# Mutating a helical minibinder against a FERM domain-containing protein

The starting design is a 66-residue minibinder that rests two helices against its target, a FERM domain-containing protein from unclassified Candidatus Bathyarchaeota.

Starting design: PTRAERARATFERIAEAEDRIMDVLERRIRRLQADPRGGEAAERLYRAMSRFNAVMFTLITTIAAQ

Target: MSKIKIAVPTRGDKGLEDYVSNVFGRSEKFTIIEVADGSVVNVDVVKNPAASYKHGTGPIVVKMLTDMGVTAVAAREFGLGVSILLEQNKIKKFKVEAESQVKEIVNKILEELGA

Co-folded model of the target and the binder:
Amino acid sequence: MSKIKIAVPTRGDKGLEDYVSNVFGRSEKFTIIEVADGSVVNVDVVKNPAASYKHGTGPIVVKMLTDMGVTAVAAREFGLGVSILLEQNKIKKFKVEAESQVKEIVNKILEELGA
Amino acid sequence: PTRAERARATFERIAEAEDRIMDVLERRIRRLQADPRGGEAAERLYRAMSRFNAVMFTLITTIAAQ
Repeated sequence: MSKIKIAVPTRGDKGLEDYVSNVFGRSEKFTIIEVADGSVVNVDVVKNPAASYKHGTGPIVVKMLTDMGVTAVAAREFGLGVSILLEQNKIKKFKVEAESQVKEIVNKILEELGA
Repeated sequence: PTRAERARATFERIAEAEDRIMDVLERRIRRLQADPRGGEAAERLYRAMSRFNAVMFTLITTIAAQ
């Protein structure tokens, strides 16, 4: 059984229909997609606790994702510090293009992972 | 100020300091990577930065949990 949990920073709460945010640490929300055996089995949208912080947003976000059991994250860009933290917490990074739709991001990740 | 307000202020000062340090380190590493003779030094600095970042991650997230 292949199971992954994917996080995508998003501005809204439209789930798979939403679009990736241009920002990672200060995004309003994260859309969390659980995939089992190649199929989406859950979609959840959570508020980003780091959105109100002036500094330290990367560590806060990475801690949240780790605690939720996220194993993959997709974003426009990853800073070096965030990249290191994600690697140390065993969360795989996927760089995506601006205005990528969440459902398309999920499909591309599944293709890359052979699921 | 309340205990929560003091913890938030401490977090902000530490997080700001780390942001500045990480920015400096990242720029230094990129300069070393661009130097034909800088590869080994860049690698060492990257490893040191990674250890610093890991320690600061624990500190920052512990303070934020206050």

Binder helix 1 follows the target's S52–G56 loop, meeting it with R8, F11, A15, E16 and D19. Helix 2 lies across the target's helices, with Y46, M49, S50 and N53 along target L80–Q88, and F57, I60 and T61 around target P59.

All structures here are computer models, and every effect on binding is predicted from them rather than measured. Each mutant is made from and compared with the working design, the best so far. Residues belong to the binder unless marked as the target's.

## 1. A15E

Is A15E expected to strengthen binding to the target?

Prediction: No, binding gets weaker. A15 in helix 1 rests against target H55. The mutant cannot be placed reliably, so its contacts are unknown, but a longer, charged side chain may fit poorly so near the loop.

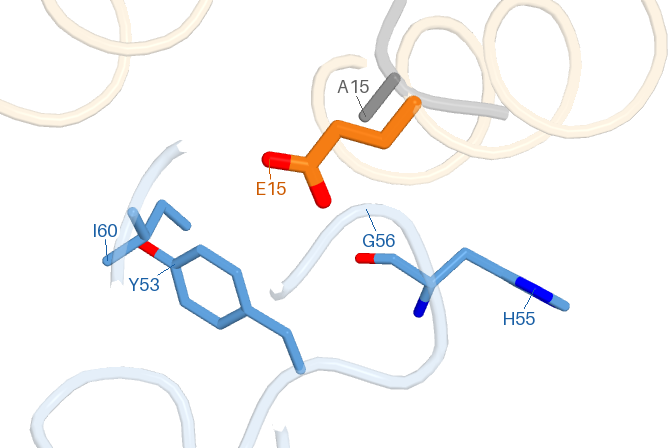
A15E beside target Y53, H55, G56 and I60, with the old side chain gray, the new one orange and target residues blue. These views use one predicted model apiece and draw its polar contacts as dashes; the text goes by what most predictions agree on, which may be fewer bonds.

## 2. F11N

Claim: the F11N mutant is a better predicted binder than the working design. Agree or disagree?

Prediction: Disagree; it binds worse. F11 lies against target Y53 and I60. Polar asparagine probably suits these largely nonpolar neighbours less well, though the modelled placement is too uncertain to confirm this.

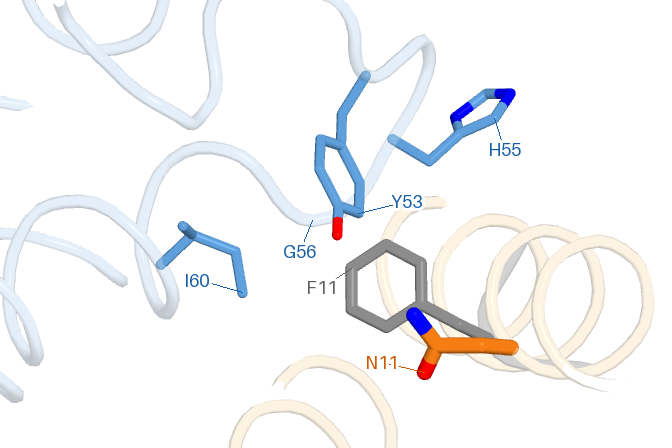
F11N with target Y53, H55, G56 and I60.

## 3. D19E

Does computed binding rise after D19E?

Prediction: Yes, it rises. Like aspartate, glutamate touches target H55 and hydrogen-bonds to it, but it also bonds to the backbone of target G56. The reach of an extra methylene may let the carboxylate meet the loop more comfortably. D19E is carried forward.

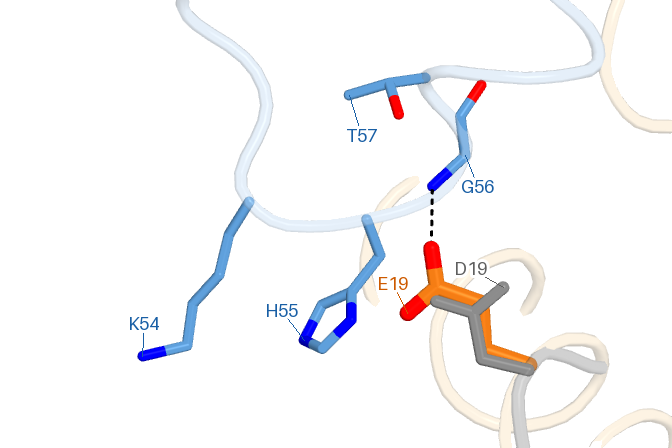
D19E with target K54, H55, G56 and T57.

## 4. F11V

Is the F11V version predicted to be a better binder than the working design?

Prediction: Yes, it is the better binder by far. Valine stays against target Y53 and gives up target I60. Meanwhile, R8 settles against target S52, and E12 gains a hydrogen bond to the backbone of target K54. A compact nonpolar group apparently lets helix 1 seat better along the loop. F11V is kept.

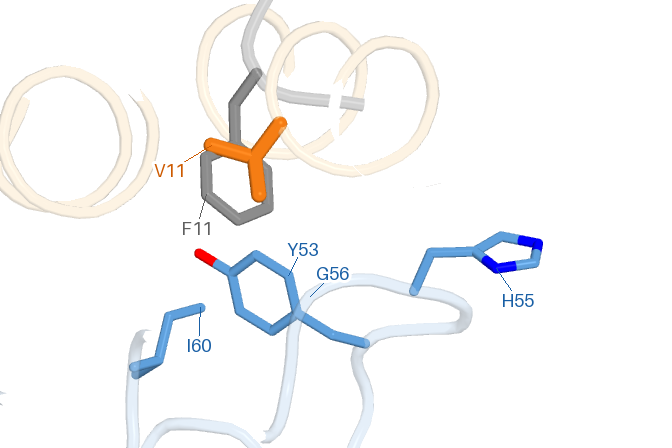
F11V with target Y53, H55, G56 and I60.

## 5. M22H

Does M22H strengthen modelled binding?

Prediction: No, binding gets weaker. M22 in helix 1 only grazes target G81 and I84, whereas histidine presses on target L80. N53 picks up target I84 but loses target L85 and its hydrogen bond to the backbone of target G81. That rearrangement may cost more than the new contacts return.

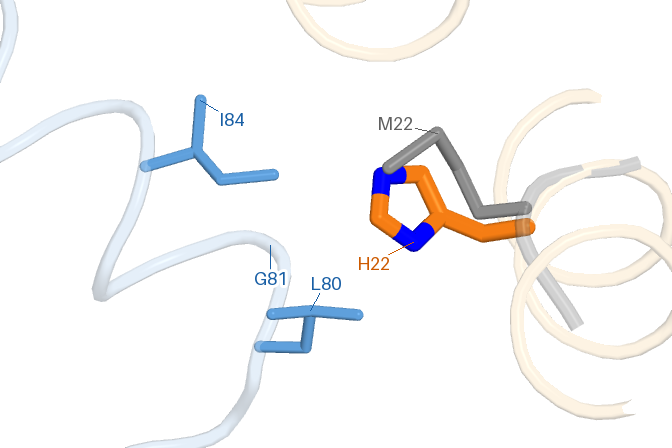
M22H with target L80, G81 and I84.

## 6. N53F

Claim: N53F improves predicted binding over the working design. Agree or disagree?

Prediction: Disagree; the mutant binds worse. N53 touches target L85 and hydrogen-bonds to the backbone of target G81. Phenylalanine covers target G81, I84 and L85 but cannot form that bond, and may leave a polar backbone group without a partner.

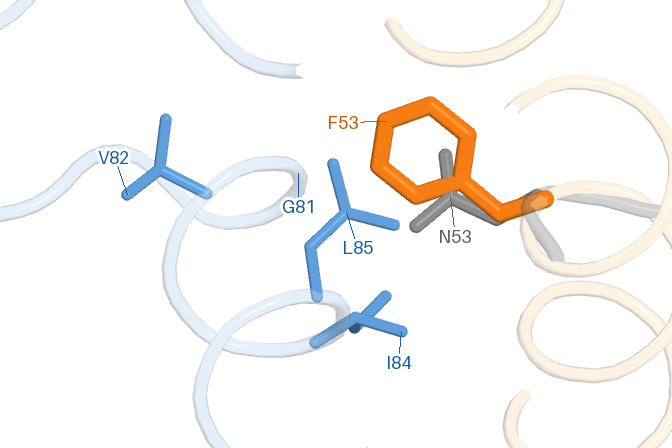
N53F with target G81, V82, I84 and L85.

## 7. A15L

Does predicted binding rise after A15L?

Prediction: No, it falls sharply. Leucine extends alanine's contact with target H55 to target Y53 and G56. However, R8 no longer leans on target S52, and E12 loses both its packing and its hydrogen bond with target K54. The added bulk seems to prop the helix away from the loop.

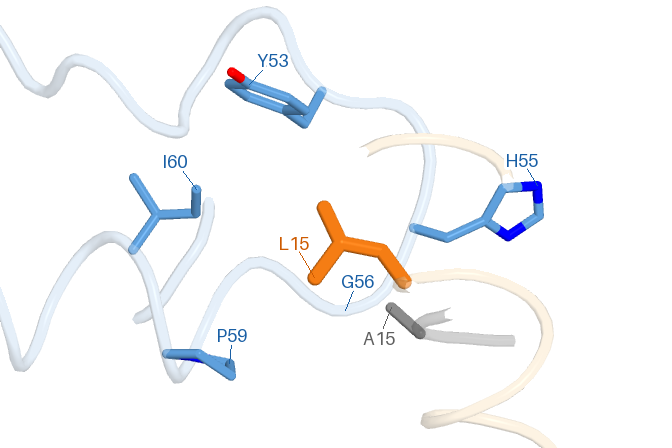
A15L with target Y53, H55, G56, P59 and I60.

## 8. A15G and N53Q

Is the version with A15G and N53Q expected to bind better than the working design?

Prediction: Yes, it is the better binder. Glycine only skims target H55 and G56. Glutamine preserves the hydrogen bond to the backbone of target G81 while trading target L85 for I84, which M49 now touches too. Clearance at the loop, a longer amide or both could be responsible. Both mutations are carried forward.

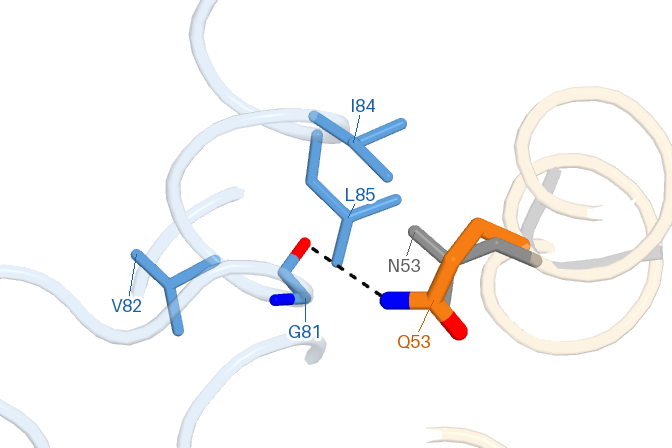
N53Q with target G81, V82, I84 and L85.

## 9. I60L and T61E

Do I60L and T61E together strengthen computed binding?

Prediction: No, binding gets much weaker. Both original residues sit against target P59, and T61 also meets target K63. Glutamate could in principle pair with that lysine, but the mutant has no trustworthy placement. Altered shape or added charge may be at fault, and neither mutation can be singled out.

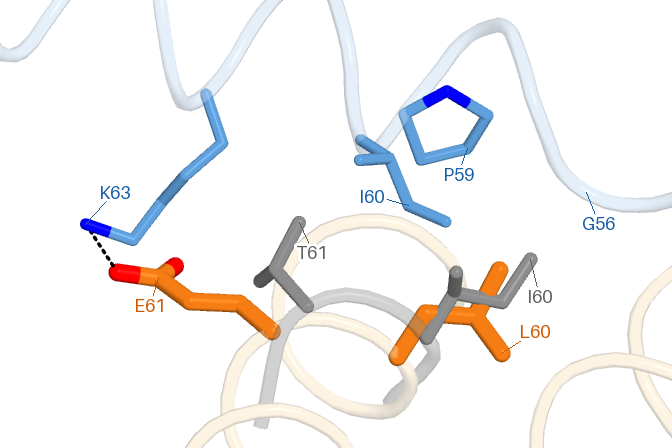
I60L and T61E with target G56, P59, I60 and K63.

## 10. I29L

Claim: the I29L mutant is modelled to bind better than the working design. Agree or disagree?

Prediction: Agree, it binds better. I29 in helix 1 has no lasting contact with the target, while leucine just reaches target L80. Y46 gains a hydrogen bond to target E87, and M49 leaves target I84. The benefit may be indirect, with the different branching adjusting how the binder's helices sit. I29L is kept.

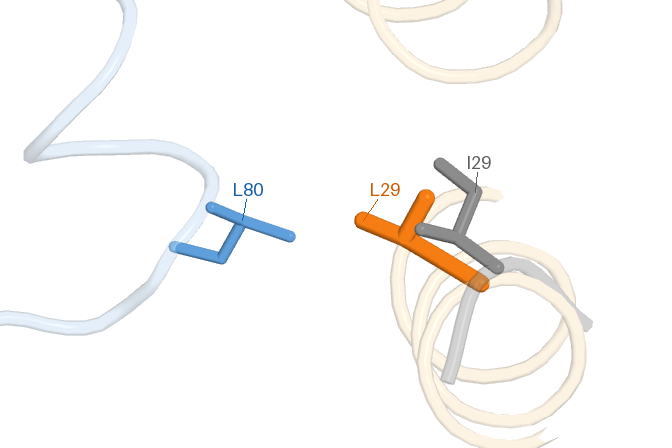
I29L with target L80.

## 11. R8Q and V11A

Does modelled binding rise after R8Q and V11A?

Prediction: No, it stays flat. Like arginine, Q8 hydrogen-bonds to target S52 and lies against target Y53. A11 only brushes that tyrosine, and A64 loses contact with target I60. This end of helix 1 seems to tolerate smaller residues, although the mutations could offset each other. Neither is kept.

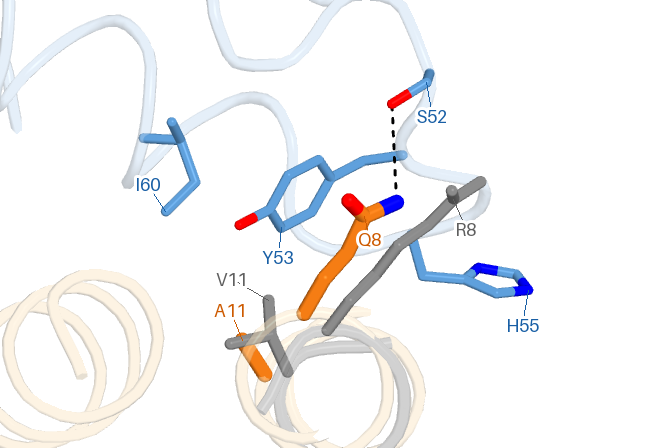
R8Q and V11A with target S52, Y53, H55 and I60.

## 12. I60V

Is the I60V version a better predicted binder than the working design?

Prediction: No, they are on par. Valine maintains the nonpolar contact with target P59, and M22 gains one with target L80. E19 and Q53 lose their hydrogen bonds to the backbones of target G56 and G81, respectively, suggesting that those bonds are dispensable or that the new packing compensates. I60 stays.

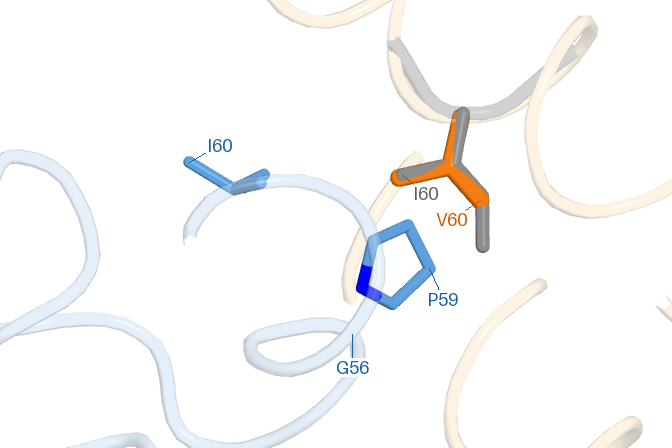
I60V with target G56, P59 and I60.

## 13. A54Y

Is A54Y predicted to strengthen binding?

Prediction: No, binding stays about the same. At this helix 2 position, alanine and tyrosine alike make only glancing contact with target Q88. The large ring appears to find little surface to cover, and A54 stays.

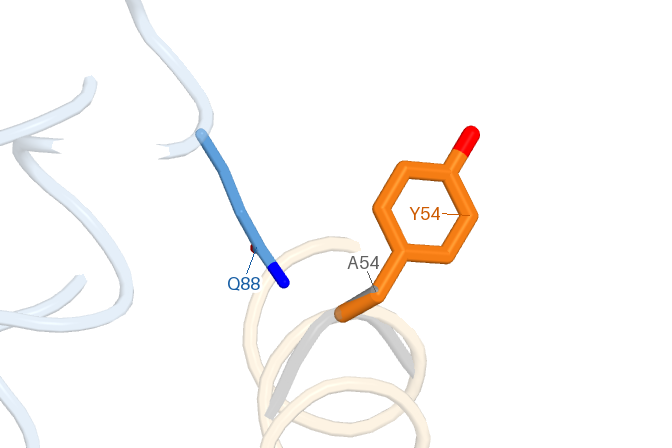
A54Y with target Q88.

## 14. G39P

Claim: G39P gives better computed binding than the working design. Agree or disagree?

Prediction: Disagree; it is about equal. Neither residue makes sustained contact with the target. Proline restricts the backbone, but this early part of helix 2 seems to accommodate it. G39 stays.

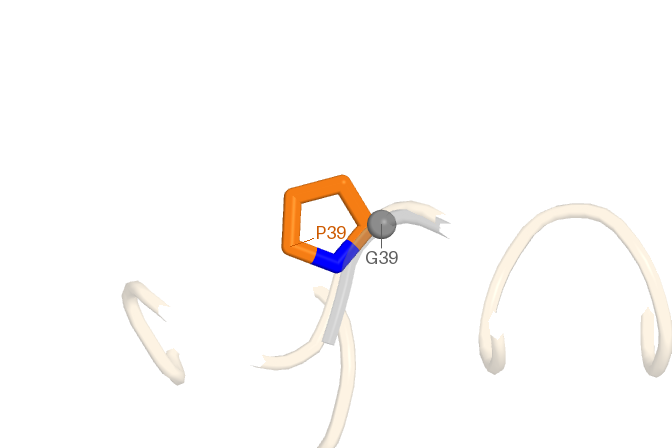
G39P, with no target residue near enough to be drawn.

## 15. F57Y

Is binding expected to rise after F57Y?

Prediction: No, it stays flat. Either ring nestles among target P59, V62, K63 and L85. The shared aromatic surface probably does the work, with the hydroxyl adding little. F57 stays.

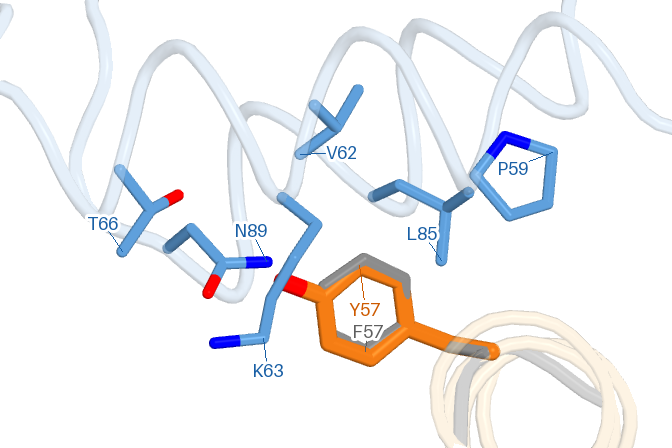
F57Y with target P59, V62, K63, T66, L85 and N89.

## 16. E12L

Is the E12L version modelled as a better binder than the working design?

Prediction: No, it is a poorer binder. Leucine retains contact with target Y53 and K54 and adds target H55, but its side chain cannot hydrogen-bond to the backbone of target K54. R8 also loses its packing against target S52. A polar link to the loop appears more useful here than extra nonpolar contact.

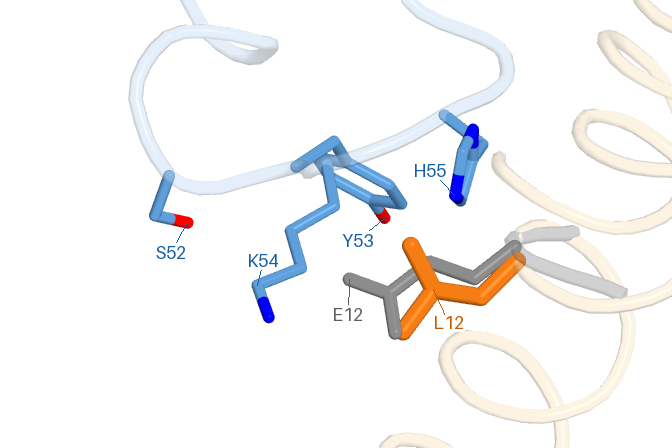
E12L with target S52, Y53, K54 and H55.

## 17. G15L

Does G15L strengthen predicted binding?

Prediction: No, binding gets far weaker. Where glycine skims the loop, leucine presses on target Y53, G56 and P59. Q53 gains target L85, but E12 lets go of target K54, and R8 stops leaning on target S52. The same losses accompany A15L, supporting the idea that bulk here acts as a wedge.

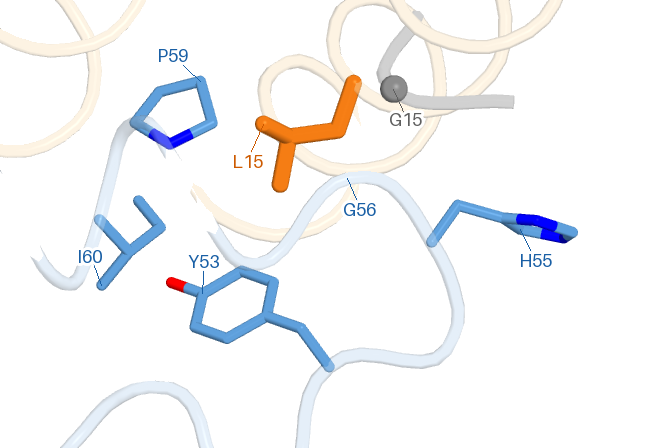
G15L with target Y53, H55, G56, P59 and I60.

## 18. E19S and I60Q

Claim: the mutant with E19S and I60Q is expected to bind better than the working design. Agree or disagree?

Prediction: Disagree; it binds far worse. Serine, probably too short, loses glutamate's hydrogen bonds to target H55 and G56. Q60 still meets target P59 but brings a polar amide to a nonpolar ring. Also lost are Q53's bond to target G81 and the packing of E12 and A64 against target K54 and I60, respectively. Either mutation, or both, could be responsible.

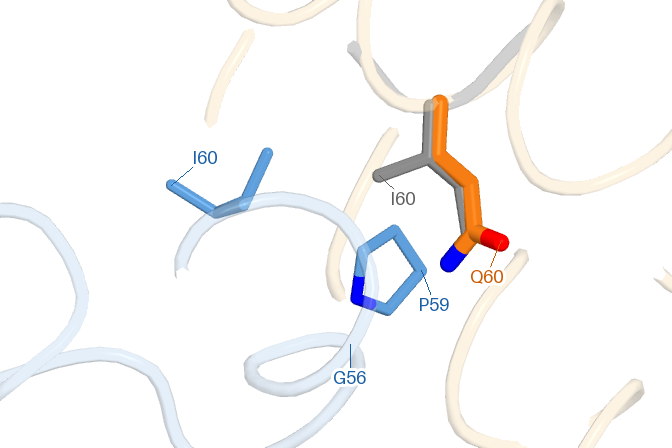
I60Q with target G56, P59 and I60.

## 19. A54Q

Does computed binding rise after A54Q?

Prediction: No, it stays flat. Glutamine, like alanine, scarcely reaches target Q88, and R8's lost packing against target S52 has no evident cost. As with tyrosine, the side chain seems too peripheral to matter. A54 stays.

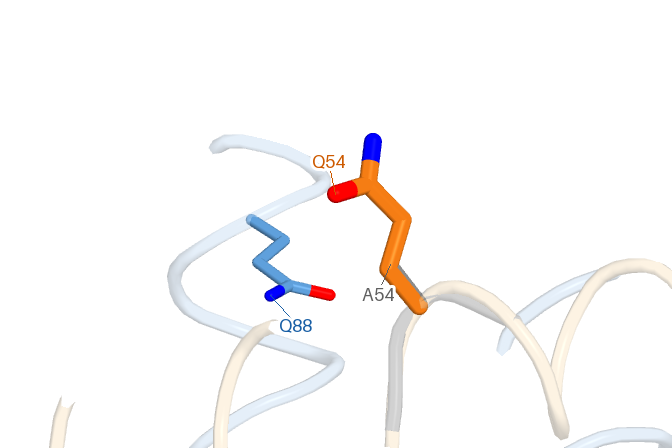
A54Q with target Q88.

## The final design

The best design overall is mutant 10, which carries F11V, A15G, D19E, I29L and N53Q. It is predicted to bind far better than the starting design, and its interface is modelled with confidence.

Final sequence: PTRAERARATVERIGEAEERIMDVLERRLRRLQADPRGGEAAERLYRAMSRFQAVMFTLITTIAAQ

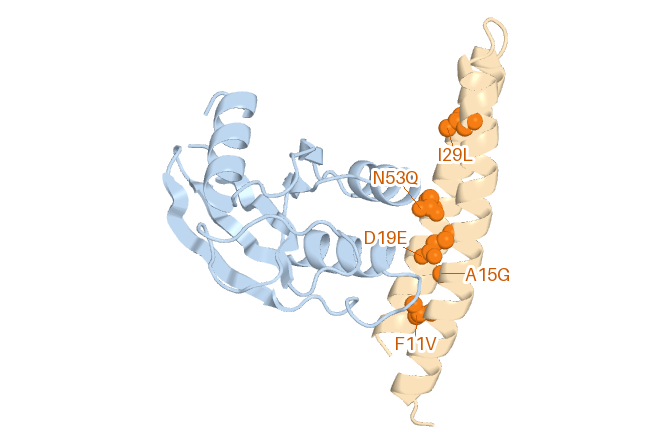
The whole final complex, with the target pale blue, the binder pale orange and side chains that differ from the start as orange spheres.

## What this target wants from a binder

Along the target's S52–G56 loop, the predictions favor a close-fitting helix with compact residues at positions 11 and 15, here valine and glycine. Around them, they favor long polar side chains that reach the loop's backbone: R8 to target S52, E12 to target K54 and E19 to target G56. E19 also bonds to target H55, against which E16 rests.

On the target's helices, the favored design places an aromatic ring at 57, a branched nonpolar residue such as isoleucine or valine at 60, and threonine at 61, all around target P59. An amide at 53 bonds to the backbone of target G81, Y46 meets target I84 and E87, and leucine is preferred to isoleucine at 29, near target L80.

The predictions argue against bulk or negative charge at 15, phenylalanine or asparagine at 11, leucine at 12, histidine at 22 and phenylalanine at 53. They also strongly disfavor I60L with T61E and E19S with I60Q, while the changes tried at 39 and 54 make little difference. Overall, they favor leaving room for the target's loop and satisfying its backbone over adding bulk to gain contact.